# Designing a minibinder against a Siphonobacter lipocalin-like protein

The target is a lipocalin-like domain-containing protein from Siphonobacter, and the sequence used may cover just one domain.

Target sequence: MKKVFALVVTVLSLVTTSCKKGDDLDPKTQSPAPKEVVGKWSFGRSSAGSYWDNGNDYIGHANEQSMSFEFKKNGTYECYTINNVTAYSCRTEVFSFEKGHVKFNEEEGTLTVTPTEGNFKSKDNCVSSHNFKRNMTAAELKEHKKVYYYTLTESRGEPAILISTIPNATEYDGLLMTPGSW

The site lies mostly on strands, with neighbouring loops and short helices, and mixes hydrophobic, polar and charged side chains. The binder is a helical protein of 92 residues.

Starting design: MSEEFRRLVEQFQELVRLMYLLLTVFDSPNPSQAEILIEQMREVLEKLAPSGDERIEKLIEEFEEMKKAPSKKEKAAILREMIARIREIFSS

Here is the predicted structure of the unmutated complex.
Amino acid sequence: MKKVFALVVTVLSLVTTSCKKGDDLDPKTQSPAPKEVVGKWSFGRSSAGSYWDNGNDYIGHANEQSMSFEFKKNGTYECYTINNVTAYSCRTEVFSFEKGHVKFNEEEGTLTVTPTEGNFKSKDNCVSSHNFKRNMTAAELKEHKKVYYYTLTESRGEPAILISTIPNATEYDGLLMTPGSW
Amino acid sequence: MSEEFRRLVEQFQELVRLMYLLLTVFDSPNPSQAEILIEQMREVLEKLAPSGDERIEKLIEEFEEMKKAPSKKEKAAILREMIARIREIFSS
């Protein structure tokens, strides 16, 4: 009786699941990236290329704000952020890197990032205790899960992607990002 | 002149730089650096707190209010008030 019932349940499960080939992705957090989204996108005047080329620190010409995304075909992403300020003859810089899973909802024009690892780097040429590099904690990774709205568009005849946290954003509300080559 | 006064000035300048950075981060669609900057601000305020100065106690209160504020816009408004208060301290 139990063996026959278990066999029937197993057969029904196999019928329903056998239609799903290509189970390499985690469907809760990943989806393949749309063709036009795949690639590298950047915002700001940035020397972040040195940072992501070898995953090490950047010295020198970081802009006050830059941000870069890479979206990969398999539903993974990388994100690099640099912010700096010079005031009172001192310069403070904060760098972040994160990578993880990305899931696209093309109908809504959203993407959801779920970071799986990342780090922060802080540099200050006046305050030695602000010079450090550390990994993001599990709690920080959980807090950095985020939904973005995205729109494929153009800027000065080049492809662009507008990333924001609100629907129907303009370049004044979001980040107008253009192709990068780092 | 005094070493203690110079350290105090440097700590306020450090705090202002952190607040300018945090304002930039709150204007970004990815505020992932906010937690780092808030922690660094907390560390500076802890160094300032033993003075017992009422103006520093007010900054600490504003810092706690900024952390509790429900939106980036409200957080940013409090940060701007804190910067203005620090400028007033240096103008006295």

All structures and effects here come from computation and interface scoring, with no experimental measurement. Each trial makes replacements in the binder and is compared with the incumbent, the best design up to that point.

## Trial 1

Problem: Binder E14 hydrogen-bonds to target H130, L21 packs against target N83, N84, V85 and T92, and N30 touches target M67. What do E14V, L21E and N30H do together?

Solution: The variant scores far below the incumbent. The binder docks differently, with V14 at target F120, H30 at target P167, and E21 pairing with target K146 and Y148. A charge at position 21 probably suits the original strand patch poorly, though any of the replacements could contribute.

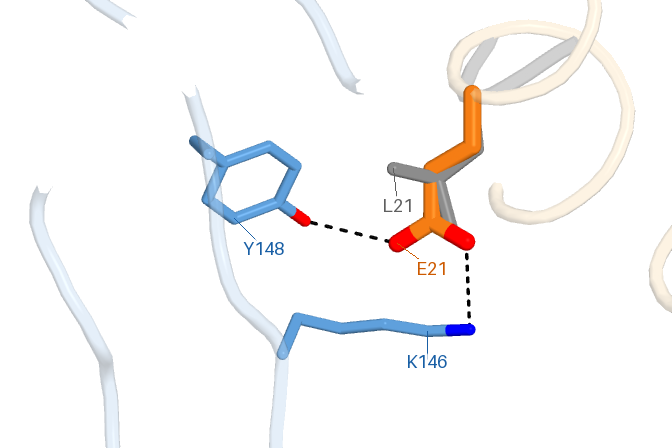
L21E with target K146 and Y148; in the close-ups, old side chains are gray, new ones orange and target residues blue. In every panel, a dashed line is a polar contact in that particular model; the text follows the consensus of the predictions, so the two can differ.

## Trial 2

Problem: Binder L18 rests on target H130, and E35 sits near the similarly charged target E140. How do L18M and E35H fare?

Solution: This is a much poorer predicted binder. The pose changes, M18 meets target Q65, and H35 finds no lasting partner. Removing a likely repulsion sounds helpful, and the contacts do not explain the loss.

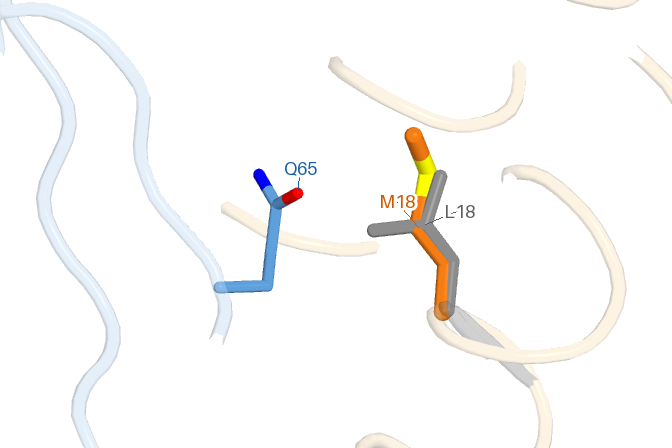
L18M with target Q65.

## Trial 3

Problem: Binder L18 touches target H130, and loop residue S32 touches target H144. What follows from L18M with S32E?

Solution: The design again scores far below the incumbent. In an altered pose, M18 lies on target Q65 and E32 hydrogen-bonds to target H130. L18M is shared with trial 2, so the flexible methionine is a suspect, but it is never tested alone.

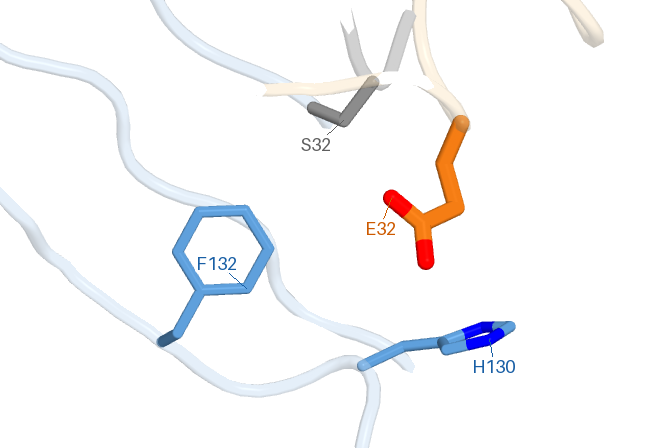
S32E with target H130 and F132.

## Trial 4

Problem: Binder L21 covers the target's strand patch around V85, and S32 contacts target H144. What happens with L21A and S32Y?

Solution: The result is a poorer predicted binder. It too is repositioned, with A21 against target Q65 and Y32 against target H130. Alanine may be too small to fill leucine's place, and tyrosine's bulk may also encourage the move.

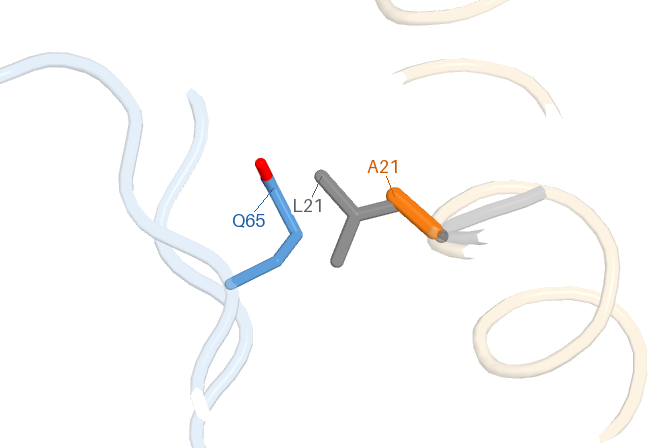
L21A with target Q65.

## Trial 5

Problem: Binder T24 packs against target Q65, while Q40 hydrogen-bonds to target S122 and touches H130. What is the effect of T24Q and Q40L?

Solution: The pair scores above the starting design, which it replaces as incumbent. Q24 hydrogen-bonds to target Q65, N83 and the backbone of E64, while L40 packs against target H130 and F132. Binder L18 leaves target H130, and Y20 gains target A87. Glutamine's longer reach plausibly suits the polar strands, and leucine the aromatic rings, but their shares cannot be separated.

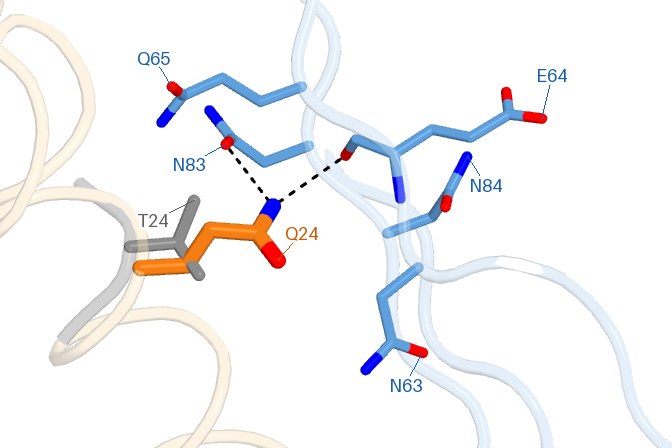
T24Q with target N63, E64, Q65, N83 and N84.

## Trial 6

Problem: In the new incumbent, binder D27 forms a salt bridge with target R45, and I86 has no stable target contact. How do D27N and I86S compare?

Solution: They score far below the incumbent, and no reliable docking emerges. Asparagine lacks the charge for the salt bridge, while serine could weaken the binder's own helical packing. Either might be responsible.

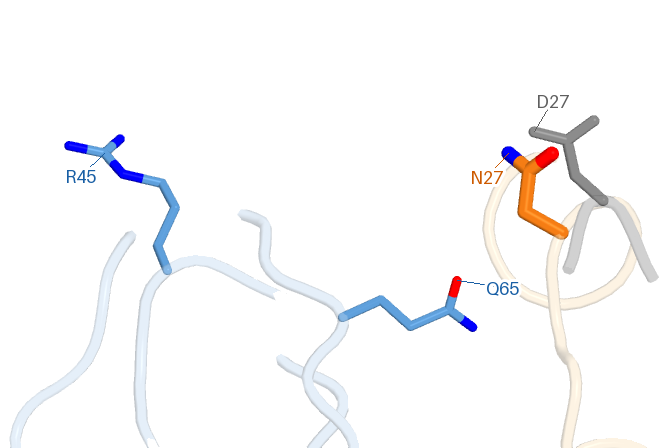
D27N with target R45 and Q65.

## Trial 7

Problem: Binder Q13 packs against target Y88, E35 now lies near the acidic target E143, and E43 grazes target H130. What do Q13E, E35N and E43D do?

Solution: The variant scores about level with the incumbent, which stays. E13 keeps target Y88, N35 only brushes target E143, and D43 loses touch with the target. Any relief of charge repulsion appears small or offset.

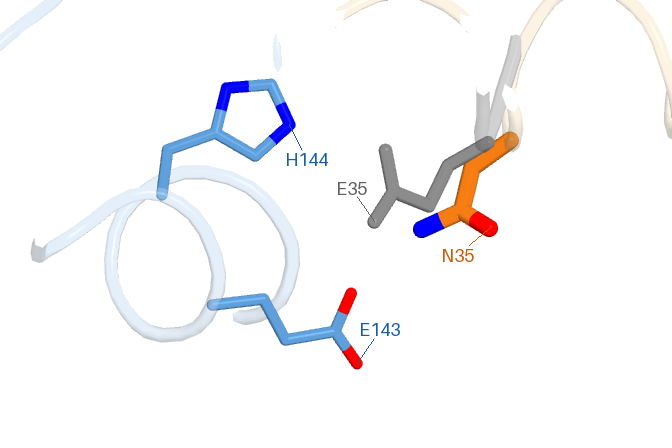
E35N with target E143 and H144.

## Trial 8

Problem: Binder E43 has only a glancing contact with target H130, and F63 has no regular partner on the target. Do E43D and F63Y matter?

Solution: Predicted binding is essentially unchanged, so neither is kept. Neither new side chain holds a target contact, as might be expected of conservative replacements outside the main interface.

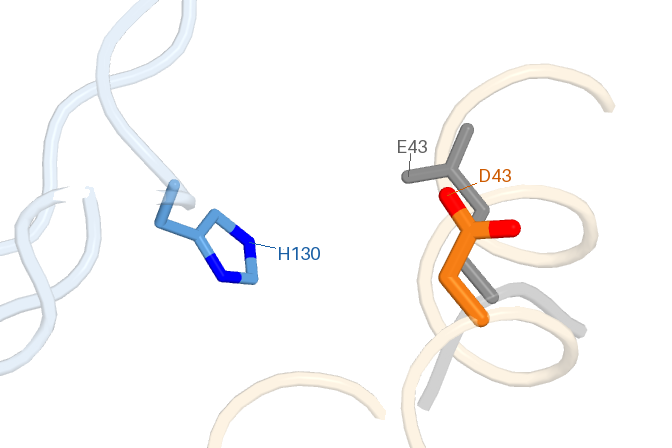
E43D with target H130.

## Trial 9

Problem: Binder N30 touches target M67 and hydrogen-bonds to Y148, while E43 skims target H130. How do N30F and E43D fare?

Solution: The design scores roughly the same, and the incumbent remains. D43 still skims target H130, and F30 spreads across target F43, Q65, S66, M67, T81 and L175. However, the hydrogen bond to target Y148 and binder D27's salt bridge disappear. The added packing may merely compensate for these losses.

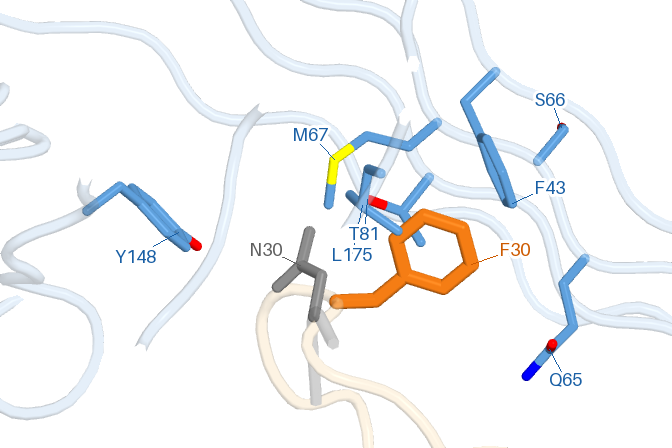
N30F with target F43, Q65, S66, M67, T81, Y148 and L175.

## Trial 10

Problem: Binder Y20 lies on target V85 and A87, and L37 is at the edge of contact with target V94. What comes of Y20W and L37M?

Solution: The variant is about as good a predicted binder as the incumbent and is not adopted. Its pose differs, with W20 at target D173 and M37 at target V85. A similar score therefore does not show that tryptophan fits tyrosine's original place.

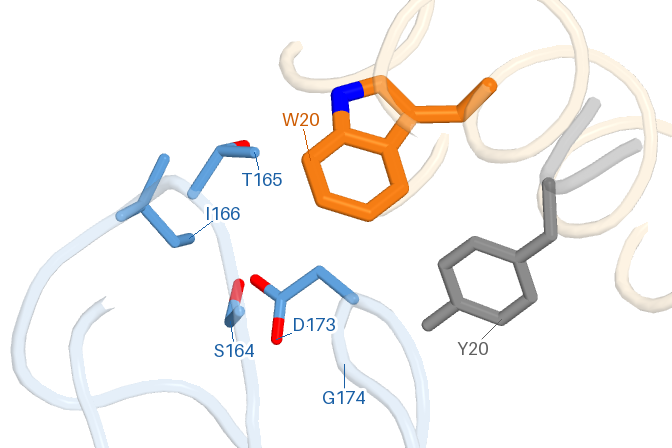
Y20W with target S164, T165, I166, D173 and G174.

## Trial 11

Problem: Binder Q13 contacts target Y88, E35 is close to target E143, and S91 makes no consistent target contact. What do Q13E, E35N and S91L do?

Solution: They give a better predicted binder, the new incumbent. Both E13 and L91 pack against target Y88, and N35 hydrogen-bonds to target E143, replacing an acid that faced an acid. Comparison with trial 7 suggests that leucine's extra cover of the tyrosine ring matters. That trial also carried E43D, however, so S91L is not strictly isolated.

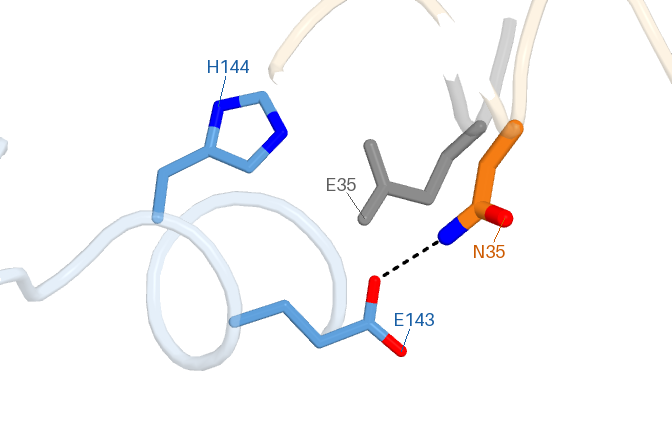
E35N with target E143 and H144.

## Trial 12

Problem: Binder L21 sits on target N83, N84, V85 and T92, and I36 on target F120. What is the effect of L21K and I36V?

Solution: The pair scores far below the incumbent, with no dependable placement of the binder. Lysine would bring charge onto an uncharged patch, and the shorter valine could loosen the contact with target F120.

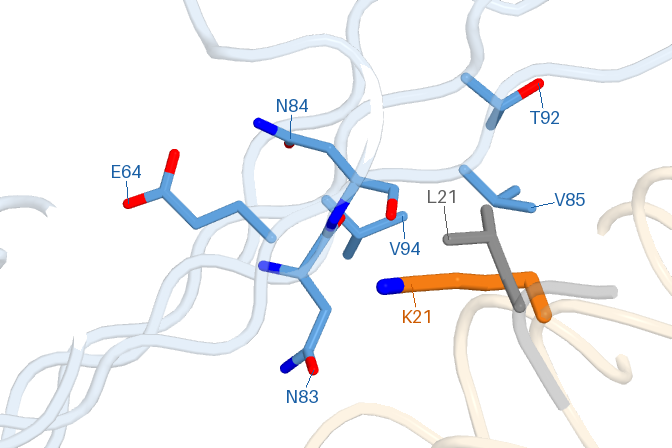
L21K with target E64, N83, N84, V85, T92 and V94.

## Trial 13

Problem: Binder Y20 covers target V85 and A87, and P29 rests against target G174 and L175. How do Y20E and P29L compare?

Solution: This is a far poorer predicted binder, and its position on the target is uncertain. Glutamate is probably a poor substitute for a ring on nonpolar residues, and losing proline may relax the loop between the first two helices.

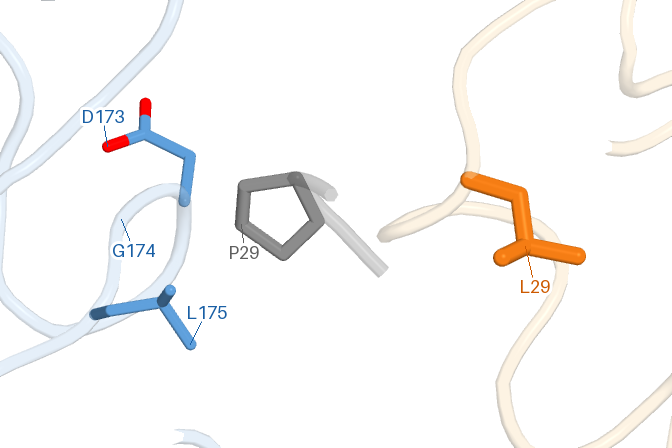
P29L with target D173, G174 and L175.

## Trial 14

Problem: Binder R17 forms a salt bridge with target D124, hydrogen-bonds to T92 and the A87 backbone, and packs against V85 and C90. Binder L21 occupies the adjoining patch, and L40 touches target H130 and F132. What happens with R17I, L21Y and L40I?

Solution: The design falls far below the incumbent in score and yields no trustworthy pose. Isoleucine cannot reproduce arginine's polar bonds, and tyrosine may crowd position 21. With position 40 also reshaped, no single cause can be assigned.

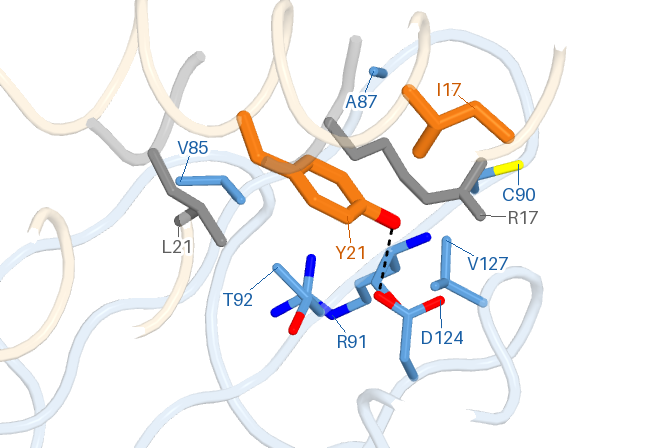
L21Y and R17I with target V85, A87, C90, R91, T92, D124 and V127.

## Trial 15

Problem: Binder Q33 hydrogen-bonds to target N83, S96 and the backbone of T81 and V94, while L40 packs against target H130 and F132. What do Q33P and L40F do?

Solution: The variant scores below the incumbent. P33 touches target V94 and F120 without glutamine's hydrogen bonds, and F40 adds target S122 to its contacts. Binder R17 also loses target V85 and T92. The extra packing seemingly fails to repay the lost polar bonds.

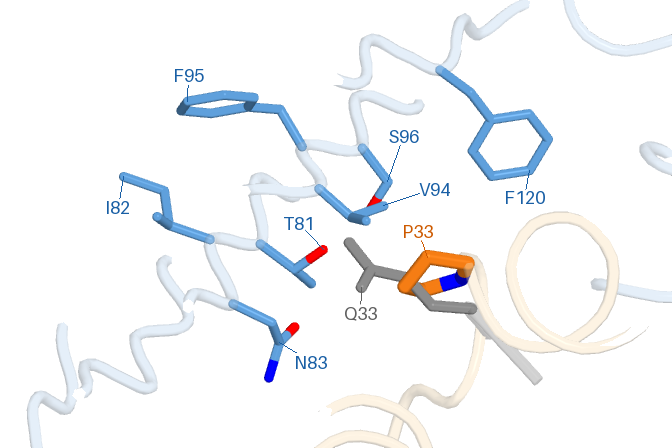
Q33P with target T81, I82, N83, V94, F95, S96 and F120.

## Trial 16

Problem: Binder E13 lies against target Y88, and L40 against target H130 and F132. How do E13D and L40M fare?

Solution: Together they make a poorer predicted binder. M40 keeps leucine's partners, but D13 and binder V16 both lose target Y88, and R17 loses its bond to the target's A87 backbone. Aspartate is probably too short for a contact that both glutamine and glutamate can make.

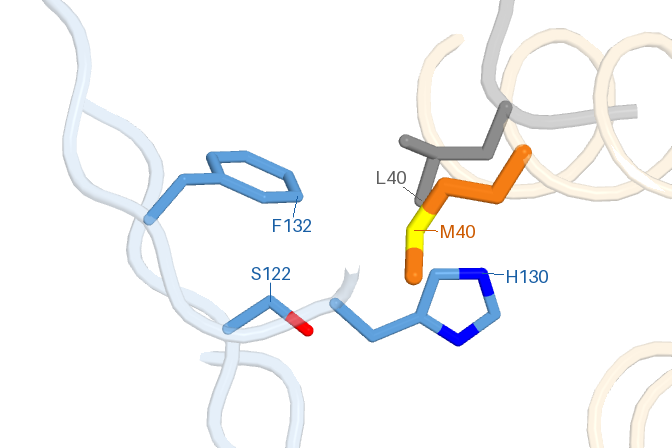
L40M with target S122, H130 and F132.

## Trial 17

Problem: Binder E13 touches target Y88, while E39 forms a salt bridge with target R134 and lies near the acidic E140. What follows from E13D and E39K?

Solution: The design scores far below the incumbent. The losses at target Y88 and A87 recur, binder Y20 leaves target V85, and K39 faces the positive target R134. Turning attraction into repulsion plausibly explains the larger drop than in trial 16.

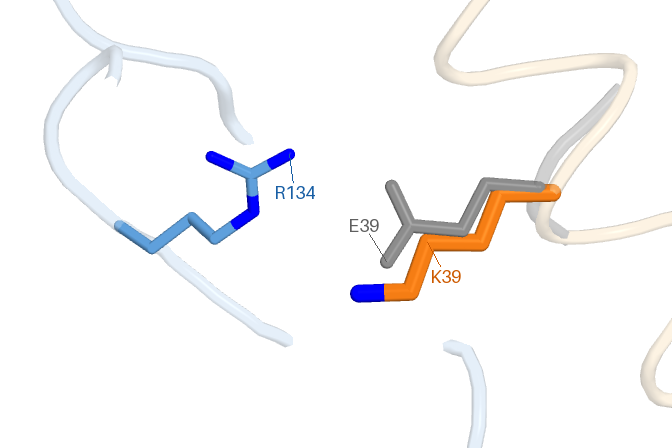
E39K with target R134.

## What the target wants from a binder

The best design comes from trial 11 and carries Q13E, T24Q, E35N, Q40L and S91L. It scores above the start, and its interface is modelled with confidence.

Final design: MSEEFRRLVEQFEELVRLMYLLLQVFDSPNPSQANILIELMREVLEKLAPSGDERIEKLIEEFEEMKKAPSKKEKAAILREMIARIREIFLS

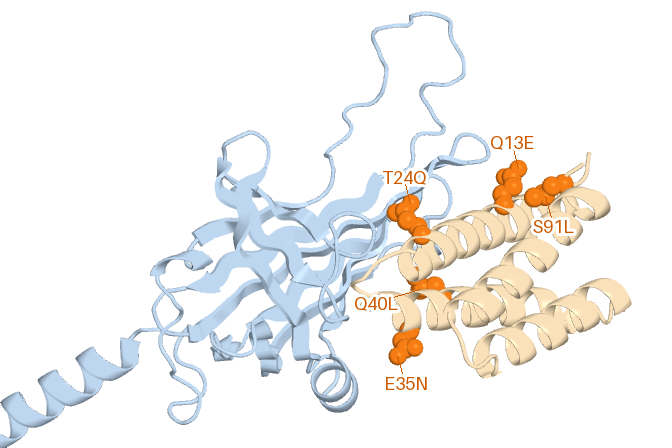
The final complex, with the target pale blue, the binder pale orange and side chains that differ from the start as orange spheres.

Because replacements always come in groups, each preference is an inference. On the first helix, the predictions favor R17 reaching target D124 and T92, with Y20 and L21 covering the surface around target V85. Glutamines at binder positions 24 and 33 supply hydrogen bonds to the target's strands, including their backbone.

The target's aromatic residues appear to want packing partners: binder E13, V16 and L91 at Y88, I36 at F120, and L40 at H130 and F132. Toward the edge, the predictions favor a neutral hydrogen-bonding side chain at binder position 35, near target E143, and an acid at 39, opposite target R134.

They argue against charging or resizing binder L21, shortening position 13, stripping the polar groups from R17 or Q33, and placing a positive charge beside target R134. Added bulk offers no predicted advantage in these trials when existing hydrogen bonds or salt bridges are lost with it.